# Side-chain replacements in a nanobody against a PTS EIIA component

The target is the EIIA component of a PTS system from Bacillota.

Target sequence: MFGIKRKKVDVFEVVTPIEGICIPITAVMDEVFAKKMMGDGFAIRPSEDTNQVVAPISGKIVALPESKHAIGIMDETRGVSVLVHIGLDTVGLNGRGFTAHVKLNQEVKAGTLLVTLDRQTMATAGLDMTTIVVFTEGYTGEVPLGSKLHQQLAAGTPVLKQA

Starting nanobody, numbered sequentially along the chain: QVQLVESGGGLVQAGGSLRLSCAASGATSSLYATTWFRQAPGKEREFVAAVSLRNGPITYLPSVKGRFTISRDNAKNTVYLQMSSLKPEDTAVYYCGGLALFLTDPYLFSFYWGQGTQVTVSS

A model of the two together, with the target as the first chain:
């Protein structure tokens, strides 16, 4: 069973968590994120009908609250952690409109589906669905978004690679 | 729970300096960032500065950058705002804020406010 040797992937890669317009974290309409109190990061204003949130990094799921509005992922090898925060004030939905496809302690790869959204529920609640990726540990500095800034991107689009 | 107590406010002449302190107590191991906001009479609350207590940037309001310096003393659970080259426009009540992260809490974050300290800059 197994002795299939795989090419080692020795790069740290960060991808976009949802389809939409890539914006700098400073443009998020919430001062906790915009003033980088949680750390550096970036955000996506999701396309109106898009409903899939994917892992922005490979690692272990280390936070998955019952409300499912945010997911914490840790790359244990590199000591890098991210929080994916889905929308603003979405904790108040108490899990309504979120379907998780992962469990606490599960290993995932960048691009793995985390959560499916009921966008009608969020629209009826009038919520800003801007989805934020913040580095909570192990990475400092601006994400080099470059020409991707203010562009429409598919979910899983790379925004950072480091060897 | 986290409690935040500001001190160091007062009356100072334009061009002068003042150092504010924000002492944290309670569940301080959960603090992730400490911030300063200010509110002048008849105006909206305004962000001034933030420092991550873990591993993140220091952020300043552009109009105070270069004049104000936020710093921390982890042994005392205290964050400072050193204010220099003060202007009458800096007159406000200054509030310390604290962002706590609780990964097991449904809300994940809690934000705590101090009661504020008055800074008055005379011309």
């Amino acid at each position: 069973m197994f002795g299939i040797k795989r090419k080692k992937v020795d790069v740290f890669e960060v991808v976009t968590p949802i389809e939409g317009i890539c914006i700098p974290i400073t443009a998020v309409m919430d001062e906790v994120f915009a003033k980088k109190m949680m750390g550096d990061g970036f955000a996506i204003r999701p396309s109106e009908d898009t409903n899939q949130v994917v892992a922005p990094i490979s690692g272990k799921i280390v936070a998955l609250p019952e409300s499912k509005h945010a997911i914490g992922i840790m790359d244990e090898t590199r000591g890098v952690s991210v929080l994916v925060h889905i929308g603003l004030d979405t904790v108040g939905l108490n899990g309504r409109g979120f379907t998780a496809h992962v469990k606490l302690n599960q290993e995932v790869k960048a691009g793995t589906l985390l959560v499916t959204l009921d966008r009608q529920t969020m629209a009826t609640a009038g919520l800003d669905m801007t989805t934020i990726v913040v580095f909570t540990e192990g990475y400092t500095g601006e994400v080099p978004l470059g020409s991707k800034l203010h562009q429409q991107l598919a979910a899983g689009t790379p925004v950072l690679k480091q060897a | 729970q986290v409690q935040l107590v500001e001190s160091g406010g007062g009356l100072v002449q334009a061009g002068g300096s003042l150092r504010l302190s924000c002492a944290a107590s309670g569940a301080t191991s959960s603090l992730y960032a400490t911030t300063w906001f200010r509110q002048a009479p008849g105006k909206e609350r305004e962000f001034v500065a933030a420092v991550s207590l873990r591993n993140g940037p220091i952020t300043y309001l552009p109009s105070v950058k270069g004049r104000f310096t936020i710093s921390r003393d982890n042994a005392k659970n205290t964050v400072y705002l050193q204010m220099s080259s003060l202007k009458p426009e800096d007159t406000a009540v200054y509030y310390c804020g604290g962002l706590a992260l609780f990964l097991t809490d449904p809300y994940l974050f809690s934000f705590y406010w101090g009661q504020g300290t008055q800074v008055t800059v005379s011309s």

None of these nanobodies has been made or assayed, so every structure and binding effect here is a prediction.

## CDR2 and CDR3 around the target's Lys36–Gly39 loop

The first variant, with leucine in place of Asn55 and asparagine in place of Pro57 in CDR2, is a far poorer predicted binder than its parent, the starting design. Leu55 settles against the target's Thr136, Glu137 and Thr140, where asparagine only grazed the surface. Asn57 trades proline's packing on target Lys36 and Gly39 for a hydrogen bond to the Lys36 backbone, and binder Thr59 stops packing against Lys35. A hydrophobic side chain may suit that polar patch badly, but the two effects cannot be separated.

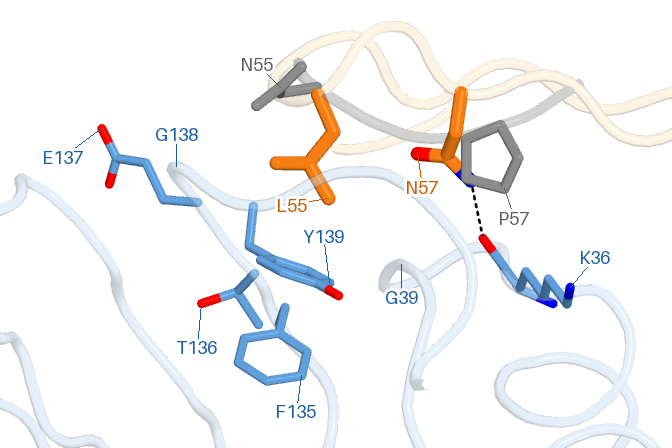
Leucine for Asn55 and asparagine for Pro57 near target Lys36, Thr136 and Glu137, with old side chains gray, new ones orange and target residues blue. Throughout, dashed lines are the polar contacts of just the one model drawn; the text counts only contacts that most of the models share.

In CDR3, phenylalanine in place of Leu101 and tyrosine in place of Phe109 give a far better predicted binder. Leu101 hardly reached target Met38, whereas the ring lies against both Met38 and Thr136. Position 109 shifts from target Met38 and Leu83 to Val32 and Phe33. Broader hydrophobic coverage plausibly outweighs the hydrogen bonds lost by binder Tyr32 and Pro106. Both replacements carry forward.

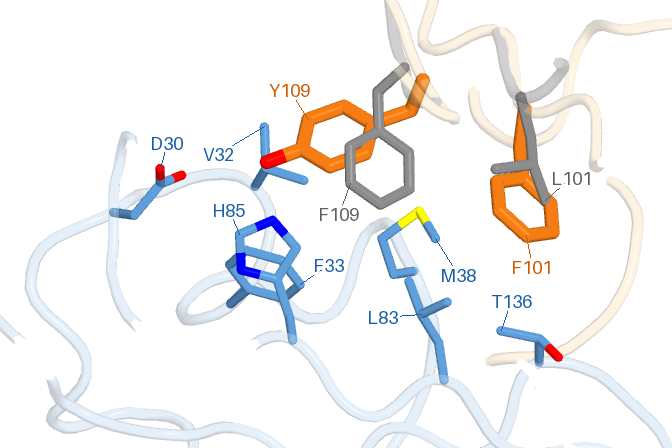
Phenylalanine for Leu101 and tyrosine for Phe109, with target Val32, Phe33, Met38 and Thr136.

## CDR1 and its neighbours, from target Glu137 to Val32

Leucine in place of Tyr32 in CDR1, with tyrosine in place of Arg54 in CDR2, makes a much poorer predicted binder. Tyr32 rested on target Met38 and Thr136 and hydrogen-bonded to the Thr136 backbone, while leucine scarcely reaches the target. Tyr54 cannot keep arginine's salt bridge to Glu137, and binder Asn55 and Phe101 both come off Thr136. The contacts do not tell us which loss matters.

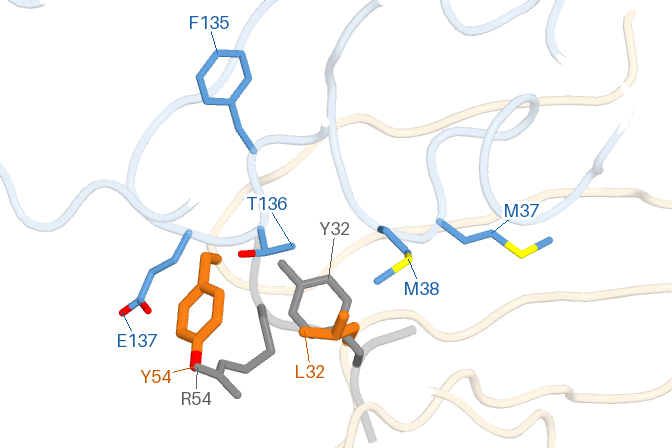
Leucine for Tyr32 and tyrosine for Arg54, beside target Met38, Thr136 and Glu137.

With alanine in place of Pro106 and tryptophan in place of Tyr109, the variant is a far poorer predicted binder. Position 106 is marginal with either residue. Tryptophan keeps target Phe33 and reaches Met38 and His85 but leaves Val32, and binder Tyr107 lifts off Val91. The larger ring may displace CDR3, although removing proline could also loosen the loop.

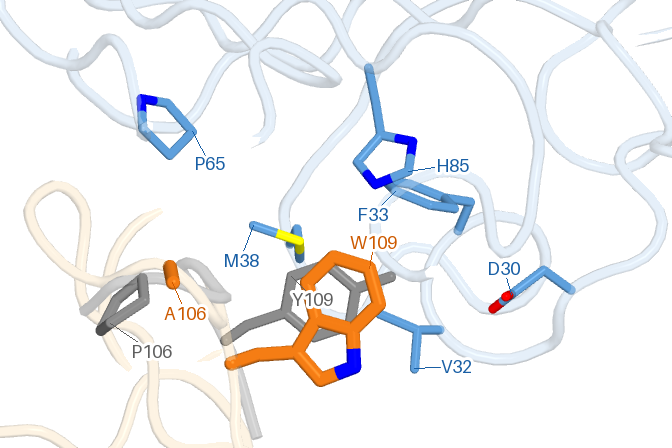
Alanine for Pro106 and tryptophan for Tyr109, among target Val32, Phe33, Met38, Pro65 and His85.

Valine in place of Tyr32, together with methionine in place of Phe111 in CDR3, yields a better predicted binder. The valine only brushes target Met37 and Met38, so tyrosine's hydrogen bond goes, as does the salt bridge from binder Arg54 to Glu137. Position 111 moves from target Met37 to target Val32. The contacts, mostly losses, do not readily explain the gain. They do suggest that neither polar interaction is essential, so their loss alone is a weak explanation for the Leu32/Tyr54 result. This variant becomes the parent.

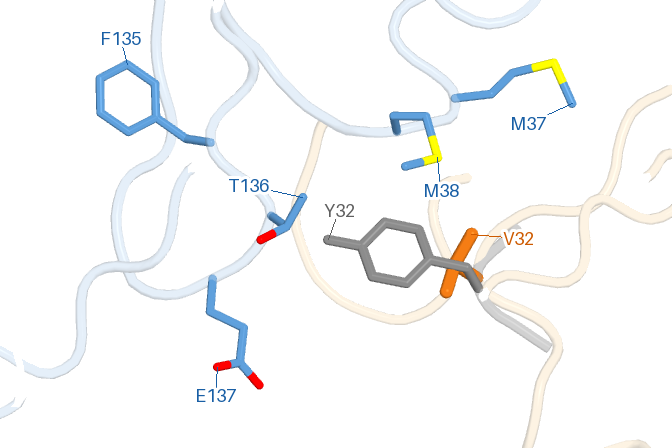
Valine for Tyr32, facing target Met37, Met38 and Thr136.

## CDR3 on the hydrophobic patch, CDR2 at its edge

Putting alanine in place of Thr59 and arginine in place of Leu108 produces a much poorer predicted binder. Alanine lacks the hydroxyl that bonded to the target's Lys35 backbone. Arginine gives up leucine's contact with target Pro65 and brings a charge near nonpolar Val91, while binder Leu103 and Met111 lose packing. Either replacement could be costly.

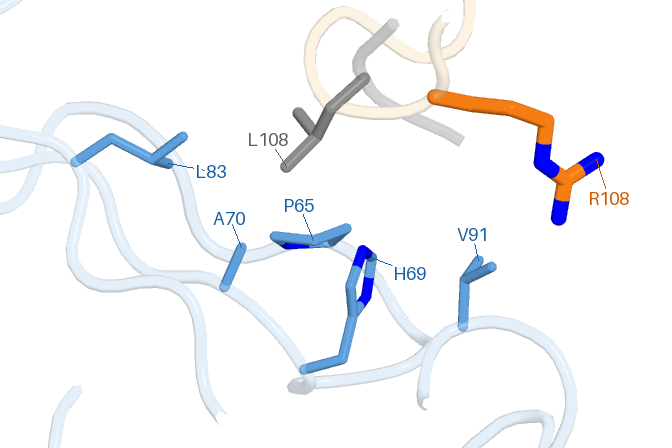
Arginine for Leu108, near target Pro65, His69 and Val91.

The variant with histidine in place of Pro57 and methionine in place of Leu99 is a far poorer predicted binder. It cannot be placed reliably on the target, so there are no new contacts to read. In the parent, Pro57 lies on target Lys36, and Leu99 touches target Val32, Met37 and Met38 at once. Disturbing that central fit is a reasonable suspicion, though unproven.

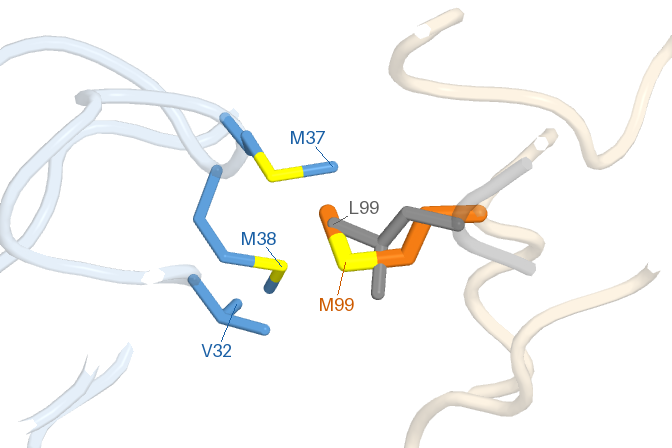
Methionine for Leu99, with target Val32, Met37 and Met38.

Proline in place of Tyr109, on its own, makes a much poorer predicted binder. It touches target Met38 but abandons Val32 and Phe33, and binder Tyr107 and Met111 lose their packing too. Proline both removes the ring and constrains the backbone. Of the four residues seen here, only tyrosine covers target Val32 and Phe33 together, which may be what this position needs.

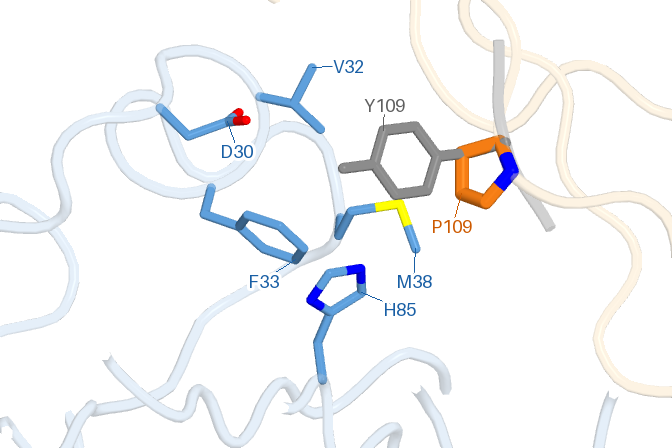
Proline for Tyr109, opposite target Val32, Phe33 and Met38.

Glutamate in place of Thr59 and tyrosine in place of Leu99 give a far poorer predicted binder. Again no trustworthy binding mode emerges. Glutamate cannot donate threonine's hydrogen bond to the target's Lys35 backbone, and tyrosine may be too large for leucine's site. Both variants that alter Leu99 lose a defined placement, which points to that residue without isolating it.

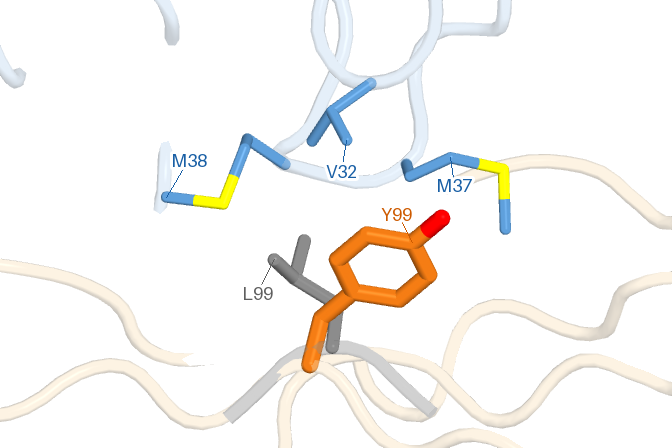
Tyrosine for Leu99, with target Val32, Met37 and Met38.

## Around target Met37, Met38 and Thr136

A single replacement in CDR2, arginine in place of Ser52, makes a better predicted binder. Serine only skimmed target Lys36 and Met37. Arginine lies along Met37, Met38 and Gly39 and hydrogen-bonds to the backbones of Met37, Met38 and Thr136, while binder Pro57 regains Gly39. Its length and multiple donors probably let it bridge two segments of the target. Arg52 joins the parent.

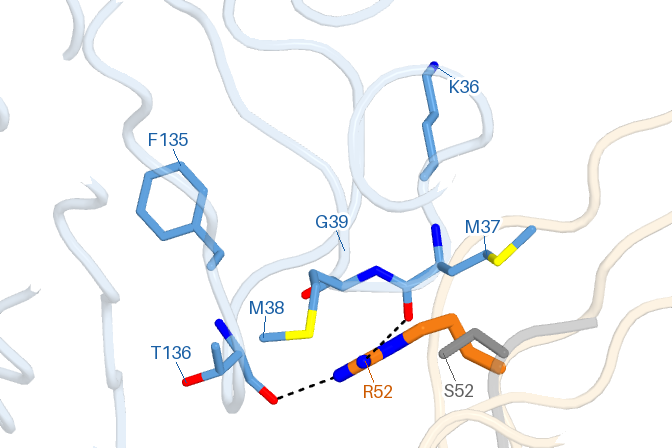
Arginine for Ser52, alongside target Met37, Met38, Gly39 and Thr136.

With tyrosine in place of Pro57 and tryptophan in place of Phe101, we get a much poorer predicted binder. Tyr57 keeps target Lys36 but drops Gly39 and Asp40, while Trp101 adds Leu83. Target Met37 gains binder Met111 but loses framework Phe37 and Phe47 and its hydrogen bond from Arg52. The added bulk seems to shift how the nanobody sits around that methionine.

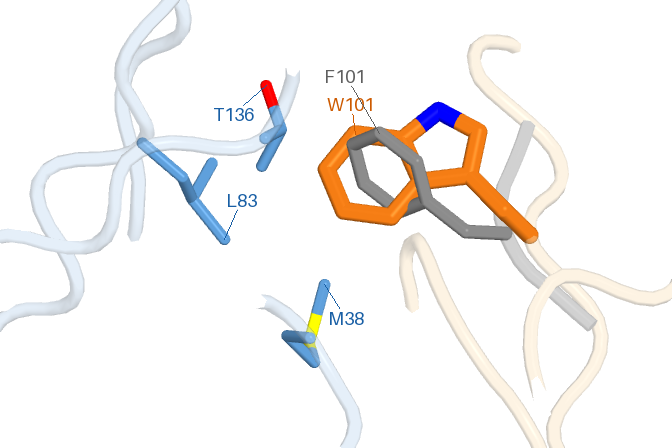
Tryptophan for Phe101, with target Met38, Leu83 and Thr136.

Leucine in place of both Ala50 and Tyr107 gives a poorer predicted binder. Leu50 in CDR2 now presses on target Met37, but binder Phe47 loses that contact, and Arg52 no longer packs against Met37 or Met38. Leu107 falls short of tyrosine's hold on target Val91. The likely reading is that Leu50 crowds an already occupied site.

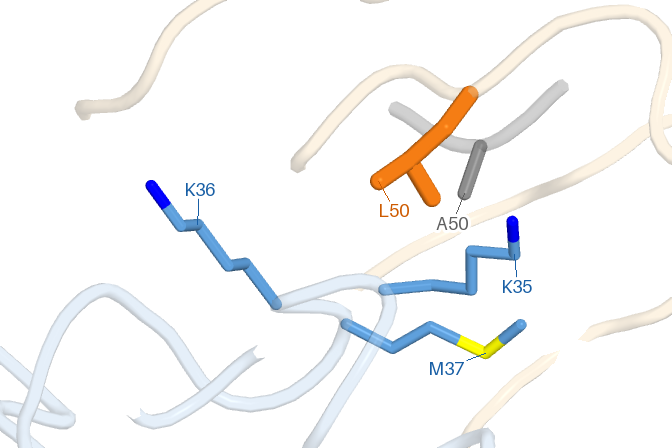
Leucine for Ala50, next to target Lys35, Lys36 and Met37.

A variant carrying tyrosine in place of Arg52 and glycine in place of Tyr107 is a far poorer predicted binder. Tyr52 covers much the same surface as arginine, but its hydroxyl bonds only to the target's Thr136 backbone, leaving out Met37 and Met38. Glycine gives up the packing on target Val91, and binder Leu103 and Met111 lose Val62 and Val32, respectively.

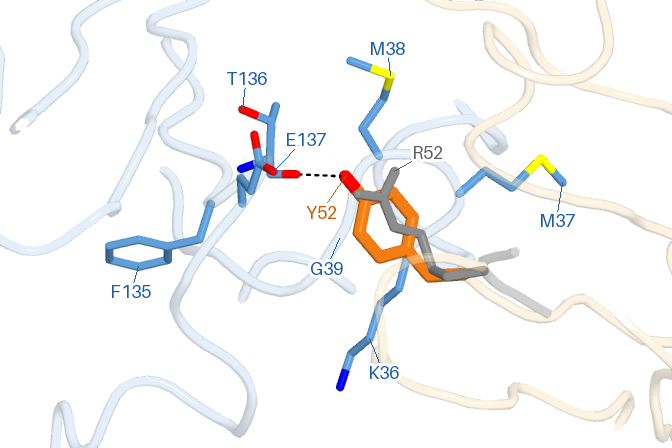
Tyrosine for Arg52, against target Met37, Met38, Gly39 and Thr136.

## Target Val91 and the Lys36–Asp40 stretch

Glycine in place of Tyr107 alone is about as good a predicted binder as the parent, which is retained. The ring's contact with target Val91 fades and nothing else changes, so it appears dispensable. This puts the previous variant's drop mainly on Tyr52, probably through the missing backbone hydrogen bonds.

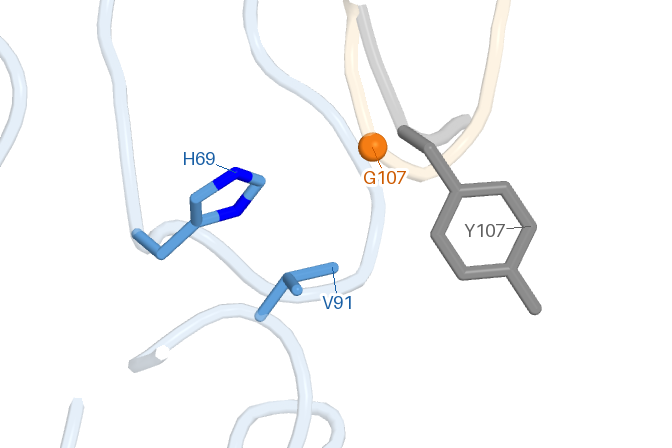
Glycine for Tyr107, near target His69 and Val91.

Histidine in place of Pro57 with leucine in place of Tyr107 makes a comparable predicted binder, and the parent stays. His57 makes no lasting contact where proline covered target Lys36, Gly39 and Asp40. Leu107 only grazes Val91, and binder Leu108 leaves Leu83. Since these replacements are tolerated, Met99 and Leu50 are the likelier culprits in their earlier pairings, although Met99 was tried before Arg52 was present.

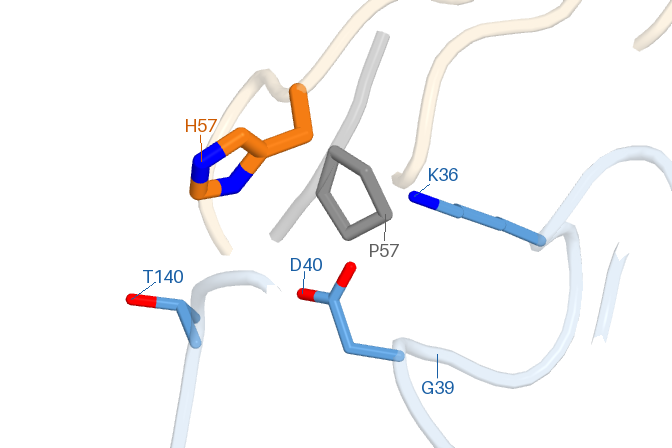
Histidine for Pro57, with target Lys36, Gly39 and Asp40.

## The whole interface

The best design carries Val32, Arg52, Phe101, Tyr109 and Met111. It is a far better predicted binder than the starting nanobody, and its interface is modelled with confidence.

Final sequence: QVQLVESGGGLVQAGGSLRLSCAASGATSSLVATTWFRQAPGKEREFVAAVRLRNGPITYLPSVKGRFTISRDNAKNTVYLQMSSLKPEDTAVYYCGGLAFFLTDPYLYSMYWGQGTQVTVSS

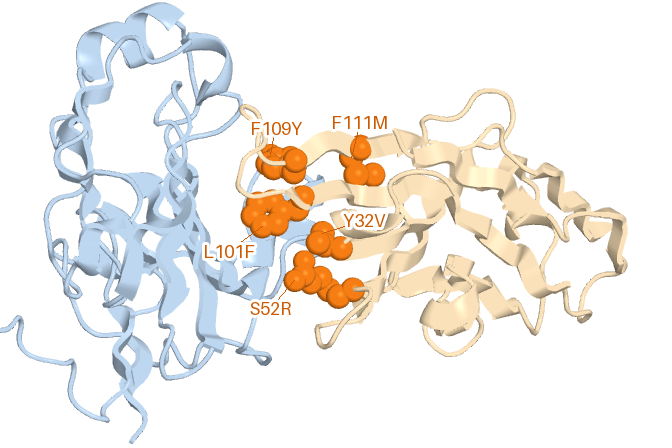
The final complex, with the target pale blue, the binder pale orange and the side chains that differ from the start as orange spheres.

The predictions favor a close hydrophobic fit around the target's Val32, Phe33, Met37 and Met38. On the binder, that means leucine at 99, phenylalanine at 101 paired with tyrosine at 109, and methionine at 111 paired with valine at 32. Binder Ala33, Thr35, Phe37 and Phe47 surround target Met37, with position 50 best kept small. The favored polar contacts go to the target's backbone, from a long donor, arginine, at 52 and a hydroxyl at 59.

Binder position 107 tolerates smaller residues, and 57 accepts histidine. The predictions disfavor proline at 109 and tyrosine at 52. On the weaker evidence of paired replacements, they also argue against changing Leu99 or Thr59, placing tryptophan at 101 or 109, and putting arginine at 108.